# Reshaping a nanobody against a lipoyl-binding domain

The target was a lipoyl-binding domain-containing protein from Alicyclobacillaceae.

Target sequence: MDVVLPPLGEHVEACVLTQWLKQVGEVVAMDEPLVEVTTDKVTVEVPAECAGVIRELLVQPGDTVRPGQVICRIDPAGIR

Starting nanobody, numbered sequentially along the chain: EVQLVESGGGLVQAGGSLRLSCVASGITIKNDNMAWYRQPPGNERDWVATIAEDFTFYADSVKGRFTVSRDNAKNTLYLQMNSLEPEDTATYYCWDQRNRIWGQGTLVTVSS

Computed backbone of the complex, before any changes:
Amino acid sequence: MDVVLPPLGEHVEACVLTQWLKQVGEVVAMDEPLVEVTTDKVTVEVPAECAGVIRELLVQPGDTVRPGQVICRIDPAGIR
Amino acid sequence: EVQLVESGGGLVQAGGSLRLSCVASGITIKNDNMAWYRQPPGNERDWVATIAEDFTFYADSVKGRFTVSRDNAKNTLYLQMNSLEPEDTATYYCWDQRNRIWGQGTLVTVSS
């Protein structure tokens, strides 16, 4: 399942991924903090929109990311 | 004191099998999300398998060959490795998600 960066507010078109809060192979729950991103000097934790095992992290810390961009892949396989 | 101790590594020929064990002390692993990782010589640590409740997950490179399981009575996580290939050569680490702790690792060497 592809996980995208959600809209982060009015007029936010890009931000920097500052750190992943999870690693590949780790189980994540819905709404659990997944990744930290930084916009115009505001840092936010983005929650997971699905539960499952993280299979891939597609963006590295320091990279620019945009709302709608696929940032990781999660295998849901029955995880609540 | 919380510890994870891996064992069962060794030298095995391609096509062979090994079972790794990870014994936990200081915690009960029954409800923990746990995983195996491996670090091939000169490379980064790679994910191998995860167990969460009754669900198991595998990296594509090991699916169908490896099986993760646990024995709650022995507080032990297992990795059954079948049809071993030279590319499986690595130090294998047990990891407990809740406590975010690693074991010390057990070396598996698969010869051709």
């Amino acid at each position: 399942m592809d996980v995208v960066l959600p809209p982060l507010g009015e007029h936010v078109e890009a931000c920097v991924l500052t750190q992943w809060l999870k690693q590949v192979g780790e189980v994540v729950a819905m709404d659990e903090p997944l990744v930290e991103v930084t916009t115009d000097k505001v840092t936010v934790e983005v929650p997971a929109e699905c539960a499952g095992v993280i299979r891939e992290l597609l963006v590295q810390p320091g990279d620019t990311v945009r709302p709608g961009q696929v940032i990781c892949r999660i295998d849901p396989a029955g995880i609540r | 004191e919380v510890q994870l101790v891996e064992s069962g590594g060794g030298l095995v020929q391609a096509g062979g099998s090994l079972r790794l064990s990870c014994v936990a002390s200081g915690i009960t692993i029954k409800n923990d999300n746990m995983a195996w990782y491996r670090q091939p010589p000169g490379n980064e640590r790679d994910w191998v398998a995860t167990i969460a409740e009754d669900f198991t997950f595998y990296a594509d490179s090991v699916k169908g060959r490896f099986t993760v399981s646990r024995d709650n009575a022995k507080n032990t996580l297992y990795l059954q490795m079948n049809s071993l290939e030279p590319e499986d050569t690595a130090t294998y680490y047990c990891w407990d998600q809740r406590n975010r702790i690693w074991g010390q690792g057990t070396l598996v060497t698969v010869s051709s």

All structures and effects here were computed, not measured, with each outcome drawn from a comparison of predicted interfaces.

## CDR2 and the neighbouring loops

The nanobody mutant F57W+Y58W outperformed the starting design in silico and became the template, the design on which further replacements were built. In CDR2, F57 had rested against target V53, D75, A77 and I79, and W57 kept all but I79. Position 58 still hydrogen-bonded to target R55 through its backbone. Elsewhere, binder T50 gained contact with target V53, and binder K63 no longer sat near the like-charged target R55. The larger rings may have seated the loop better, but neither could be credited alone.

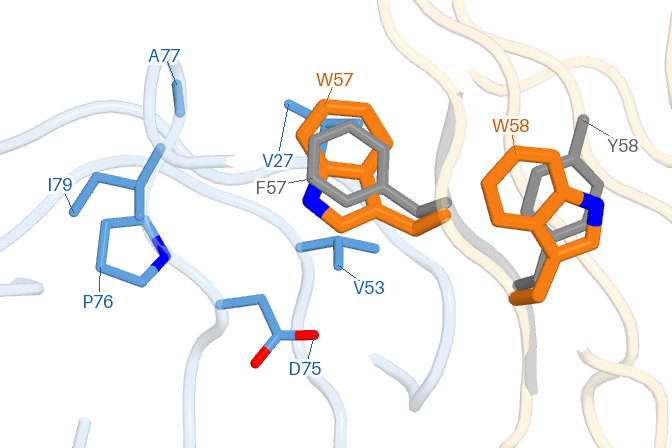
F57W+Y58W near target V53, D75, A77 and I79, with old side chains in gray, new ones in orange and target residues in blue. Each close-up shows one of several predicted models, with close polar atoms joined by dashes; some don't hold up in repeat predictions, and the text doesn't count them.

A35S+F55T+R100T scored below the template. The nanobody bound in a different orientation: position 35 in CDR1 went from grazing target G25 to grazing G62, and position 55 left target G78 for a faint contact with D40. In CDR3, threonine could not replace R100's salt bridge to target E26. Any of the three might have prompted the move.

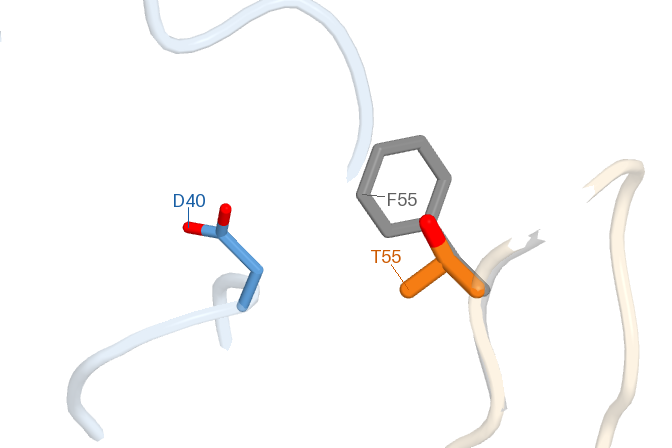
F55T near target D40, with the old binder laid onto the new pose.

N33F, in CDR1, was a far poorer predicted binder. N33 had lain against target V27, but the mutant had no reliable binding arrangement. Although a ring might seem a natural partner for valine, it may have been too bulky here.

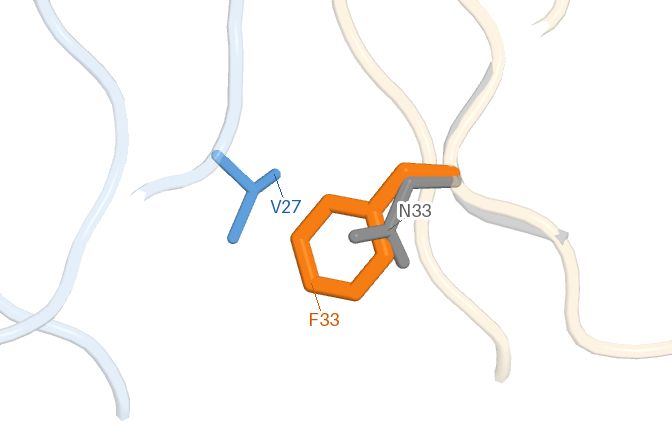
N33F beside target V27, laid onto the template's pose.

With N33P+D54S+W57F, the modelled interaction got much weaker. Proline replaced the partner of target V27, and the ring against target V53, D75 and A77 shrank, while binder D54 had no stable contact to lose. No trustworthy complex emerged, so the cause stayed open.

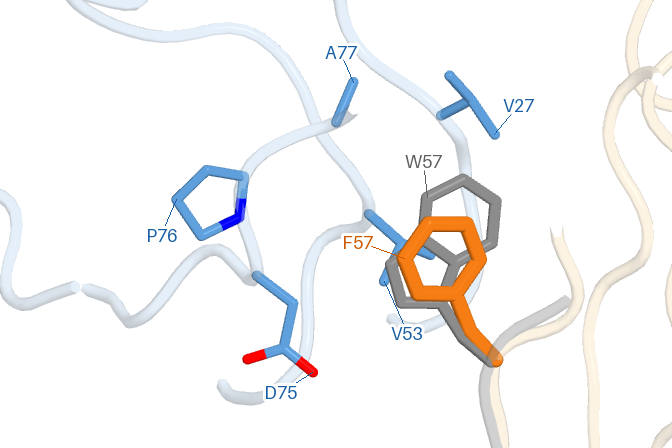
W57F near target V53, D75 and A77, laid onto the template's pose.

T50R underperformed by a wide margin in silico. In CDR2, T50 had hydrogen-bonded to the backbone of target G25 while touching target V53. The mutant could not be placed with confidence, perhaps because a long, charged side chain did not fit so close to the target's backbone.

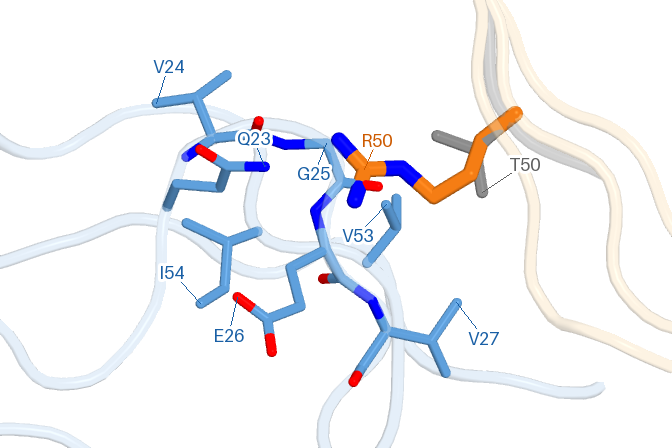
T50R near target G25, E26 and V53, laid onto the template's pose.

## The edge facing the target's C-terminal tail

F55D was a better predicted binder and took over as the template. Phenylalanine had leaned on target G78, whereas aspartate only brushed target G78, I79 and R80. A negative charge near that arginine may have suited this edge better than a greasy ring, though D55 formed no salt bridge and the contacts alone did not explain the gain.

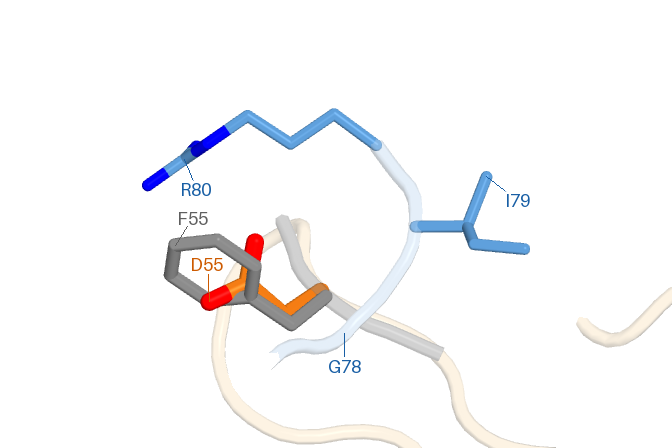
F55D beside target G78, I79 and R80.

W58E+R100Y scored far below the new template. There, W58 touched target I79 besides making its backbone bond to target R55, and R100 paired with target E26 while lying near the like-charged target K22. The mutant gave up both a large hydrophobic surface and a positive charge, and its position on the target became uncertain.

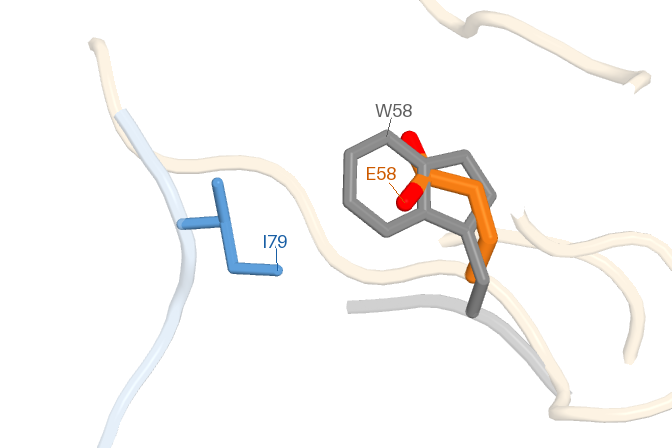
W58E near target I79, laid onto the template's pose.

The modelled interaction was much weaker for N33P+D54S+D55Y. Position 33 lost target V27, positions 54 and 55 lost their light contacts around target I79 and R80, and framework Y37 lost its hydrogen bond to target Q23. Removing both aspartates near R80 may have hurt, but the proline could equally have been responsible.

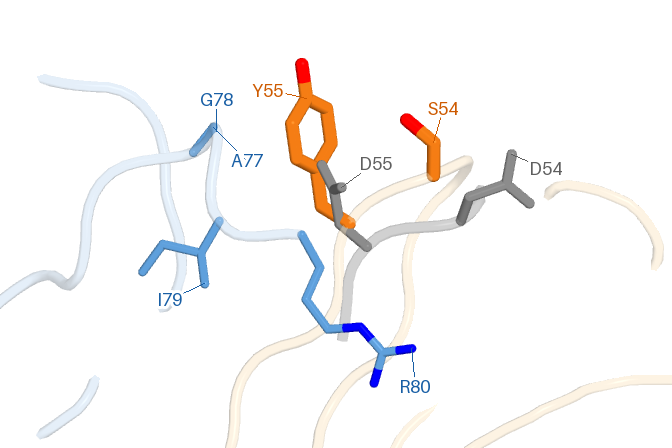
D54S and D55Y near target G78, I79 and R80.

W58E on its own underperformed in silico. The backbone bond to target R55 survived, but the contact with target I79 did not, and a charged side chain may have been a poor match beside that isoleucine. The drop was smaller than with W58E+R100Y, suggesting that R100Y had added a cost of its own.

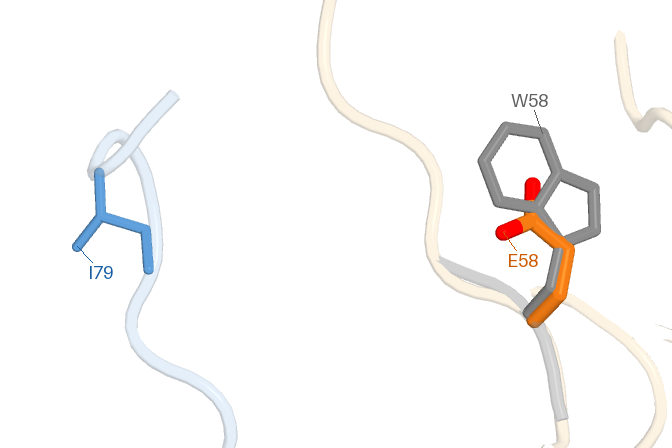
W58E beside target I79.

T56W+A59H+R100H made a poorer predicted binder. T56 had shared a backbone-to-backbone hydrogen bond with target I79, which gave way to W56 resting on target R80. Position 59 skimmed target R55 as before, and H100 managed only a faint contact with target E26 in place of the salt bridge. Two polar links had gone, and the new ring apparently did not compensate.

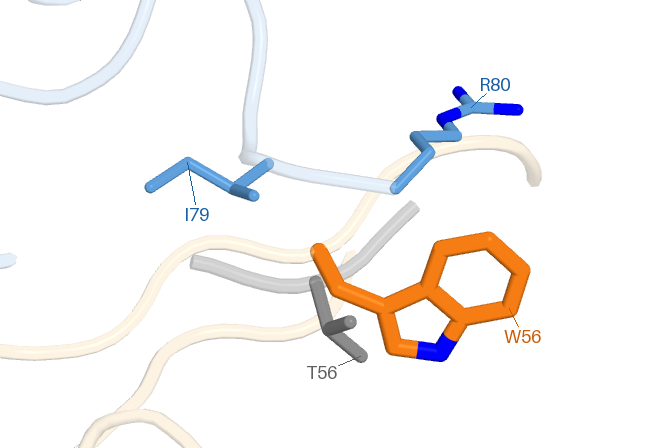
T56W near target I79 and R80.

## Position 50 and the target's G25 backbone

T50L scored far below the template. Leucine might have suited target V53, but it had no hydroxyl to offer target G25, and no dependable complex was predicted.

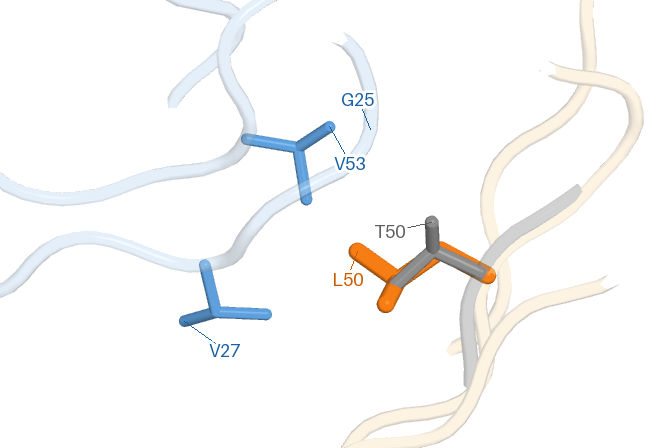
T50L near target G25, V27 and V53, laid onto the template's pose.

T50I also underperformed heavily in silico, again with no settled placement. Isoleucine branches at the same carbon as threonine, so branching was not enough. The hydroxyl, the small size or both seemed to matter.

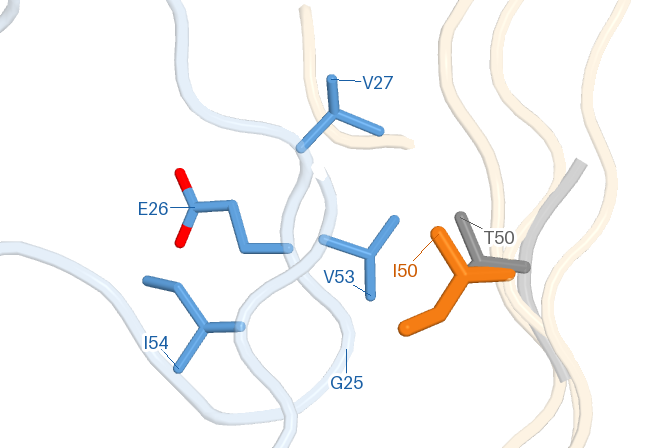
T50I near target G25, V27 and V53, laid onto the template's pose.

T50M+W57F greatly weakened the modelled interaction, leaving no credible binding mode. Methionine removed the same hydroxyl. In this template, W57 covered target V53, D75, A77 and G78 and hydrogen-bonded to the backbone of D75 and A77, and phenylalanine lacks its ring NH donor. Given the other results at position 50, T50M could have explained the drop by itself.

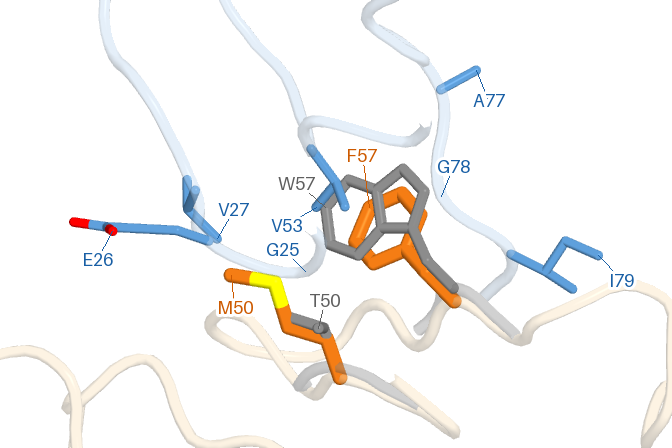
T50M+W57F near target G25, V53, A77 and G78, laid onto the template's pose.

## Charged positions and CDR3

N33D+D54N+W58V was a poorer predicted binder than the template. The nanobody docked differently, with D33 leaving target V27 for a hydrogen bond to target T64 and a salt bridge to target R66. N54 and V58 made no lasting contacts, so the backbone link to target R55 was gone. Attractive new contacts evidently did not make up for the original fit.

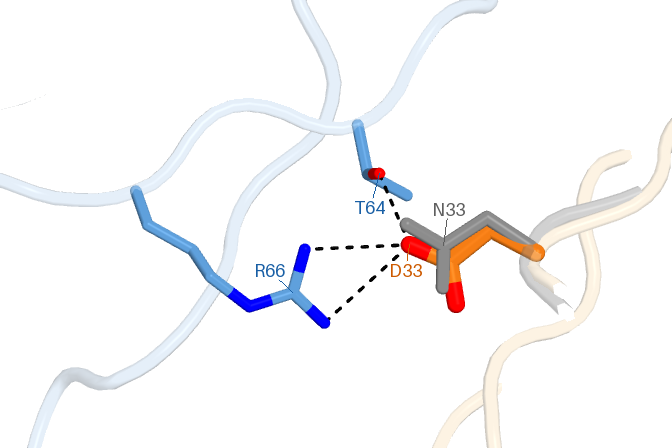
N33D near target T64 and R66, with the old binder laid onto the new pose.

D54Y+D55G+R100L scored far below the template. The nanobody shifted, and none of the new residues held a contact. The aspartates near target R80 and the arginine paired with target E26 had all become neutral, plausibly eroding the charge match at both sites.

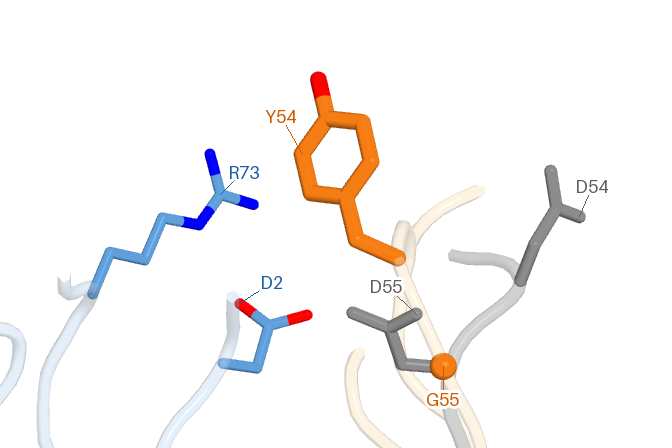
D54Y+D55G with target D2 and R73, the old binder laid onto the new pose.

For D54K+R100E, the modelled interaction got far weaker. These reversals would put lysine near target R80 and glutamate near target E26. Repulsion was a reasonable explanation, but the predicted complex was too uncertain to confirm it.

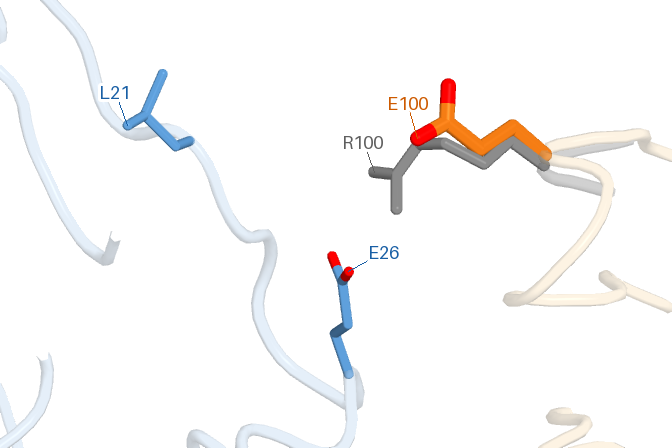
R100E near target L21 and E26, laid onto the template's pose.

W58L+W95Y+N99H outperformed the template in silico and was carried forward. L58 kept the backbone bond to target R55 but lost target I79. In CDR3, W95 had lain against target Q23 and E26, while Y95 stayed on E26 and added a hydrogen bond to it. Position 99 had no regular contact before or after. Meanwhile, binder Y37 lost its bond to target Q23, R100 lost its salt bridge, and K63 moved back near target R55. The tyrosine's new bond may have outweighed these costs, but it was never tested alone.

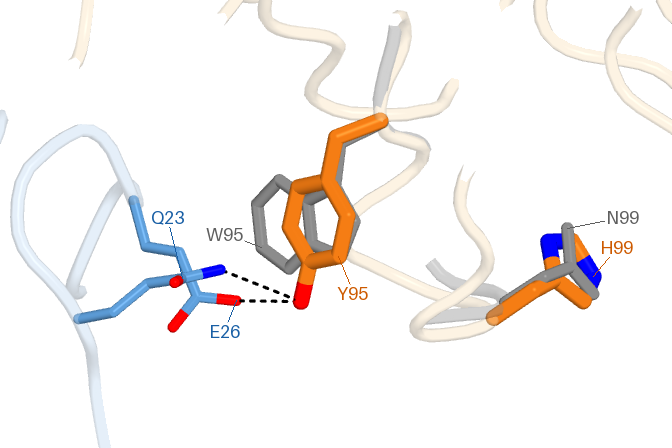
W95Y and N99H with target Q23 and E26.

## The complete interface

That mutant was the best overall, a far better predicted binder than the starting nanobody, with a confidently modelled interface. It differed from the start by F55D+F57W+Y58L+W95Y+N99H.

Final sequence: EVQLVESGGGLVQAGGSLRLSCVASGITIKNDNMAWYRQPPGNERDWVATIAEDDTWLADSVKGRFTVSRDNAKNTLYLQMNSLEPEDTATYYCYDQRHRIWGQGTLVTVSS

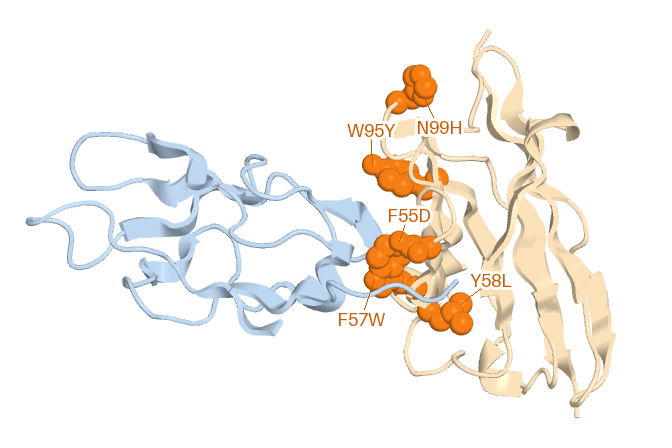
The final complex, with the target in pale blue, the binder in pale orange and side chains that differ from the start as orange spheres.

## What this target wants from a binder

The predictions favored a small, hydroxyl-bearing residue at binder position 50, bonded to the backbone of target G25, with aromatics around it. Framework Y37 met target V24, W47 covered target V24, G25, V53 and R55, and W57 spanned target V53, D75, A77 and G78. Binder N33 and Q97 held target V27, while Y95 supplied a ring and a hydrogen bond for target E26.

Along CDR2, backbone bonds ran from T56 to target I79 and from position 58 to target R55. The better designs had an uncharged, hydrophobic side chain at 58. Acidic residues suited the target's arginines: in the final design D54 paired with R80, D55 was retained next door, and framework D60 paired with R55. R100 looked worth keeping despite losing its salt bridge, since every mutant replacing it scored lower, though always alongside other replacements.

The predictions argued most clearly against larger side chains without a hydroxyl at 50, phenylalanine at 33 and glutamate at 58. Less certainly, they also disfavored proline at 33, a smaller ring at 57, and removing or reversing the charges that face target R80 and E26.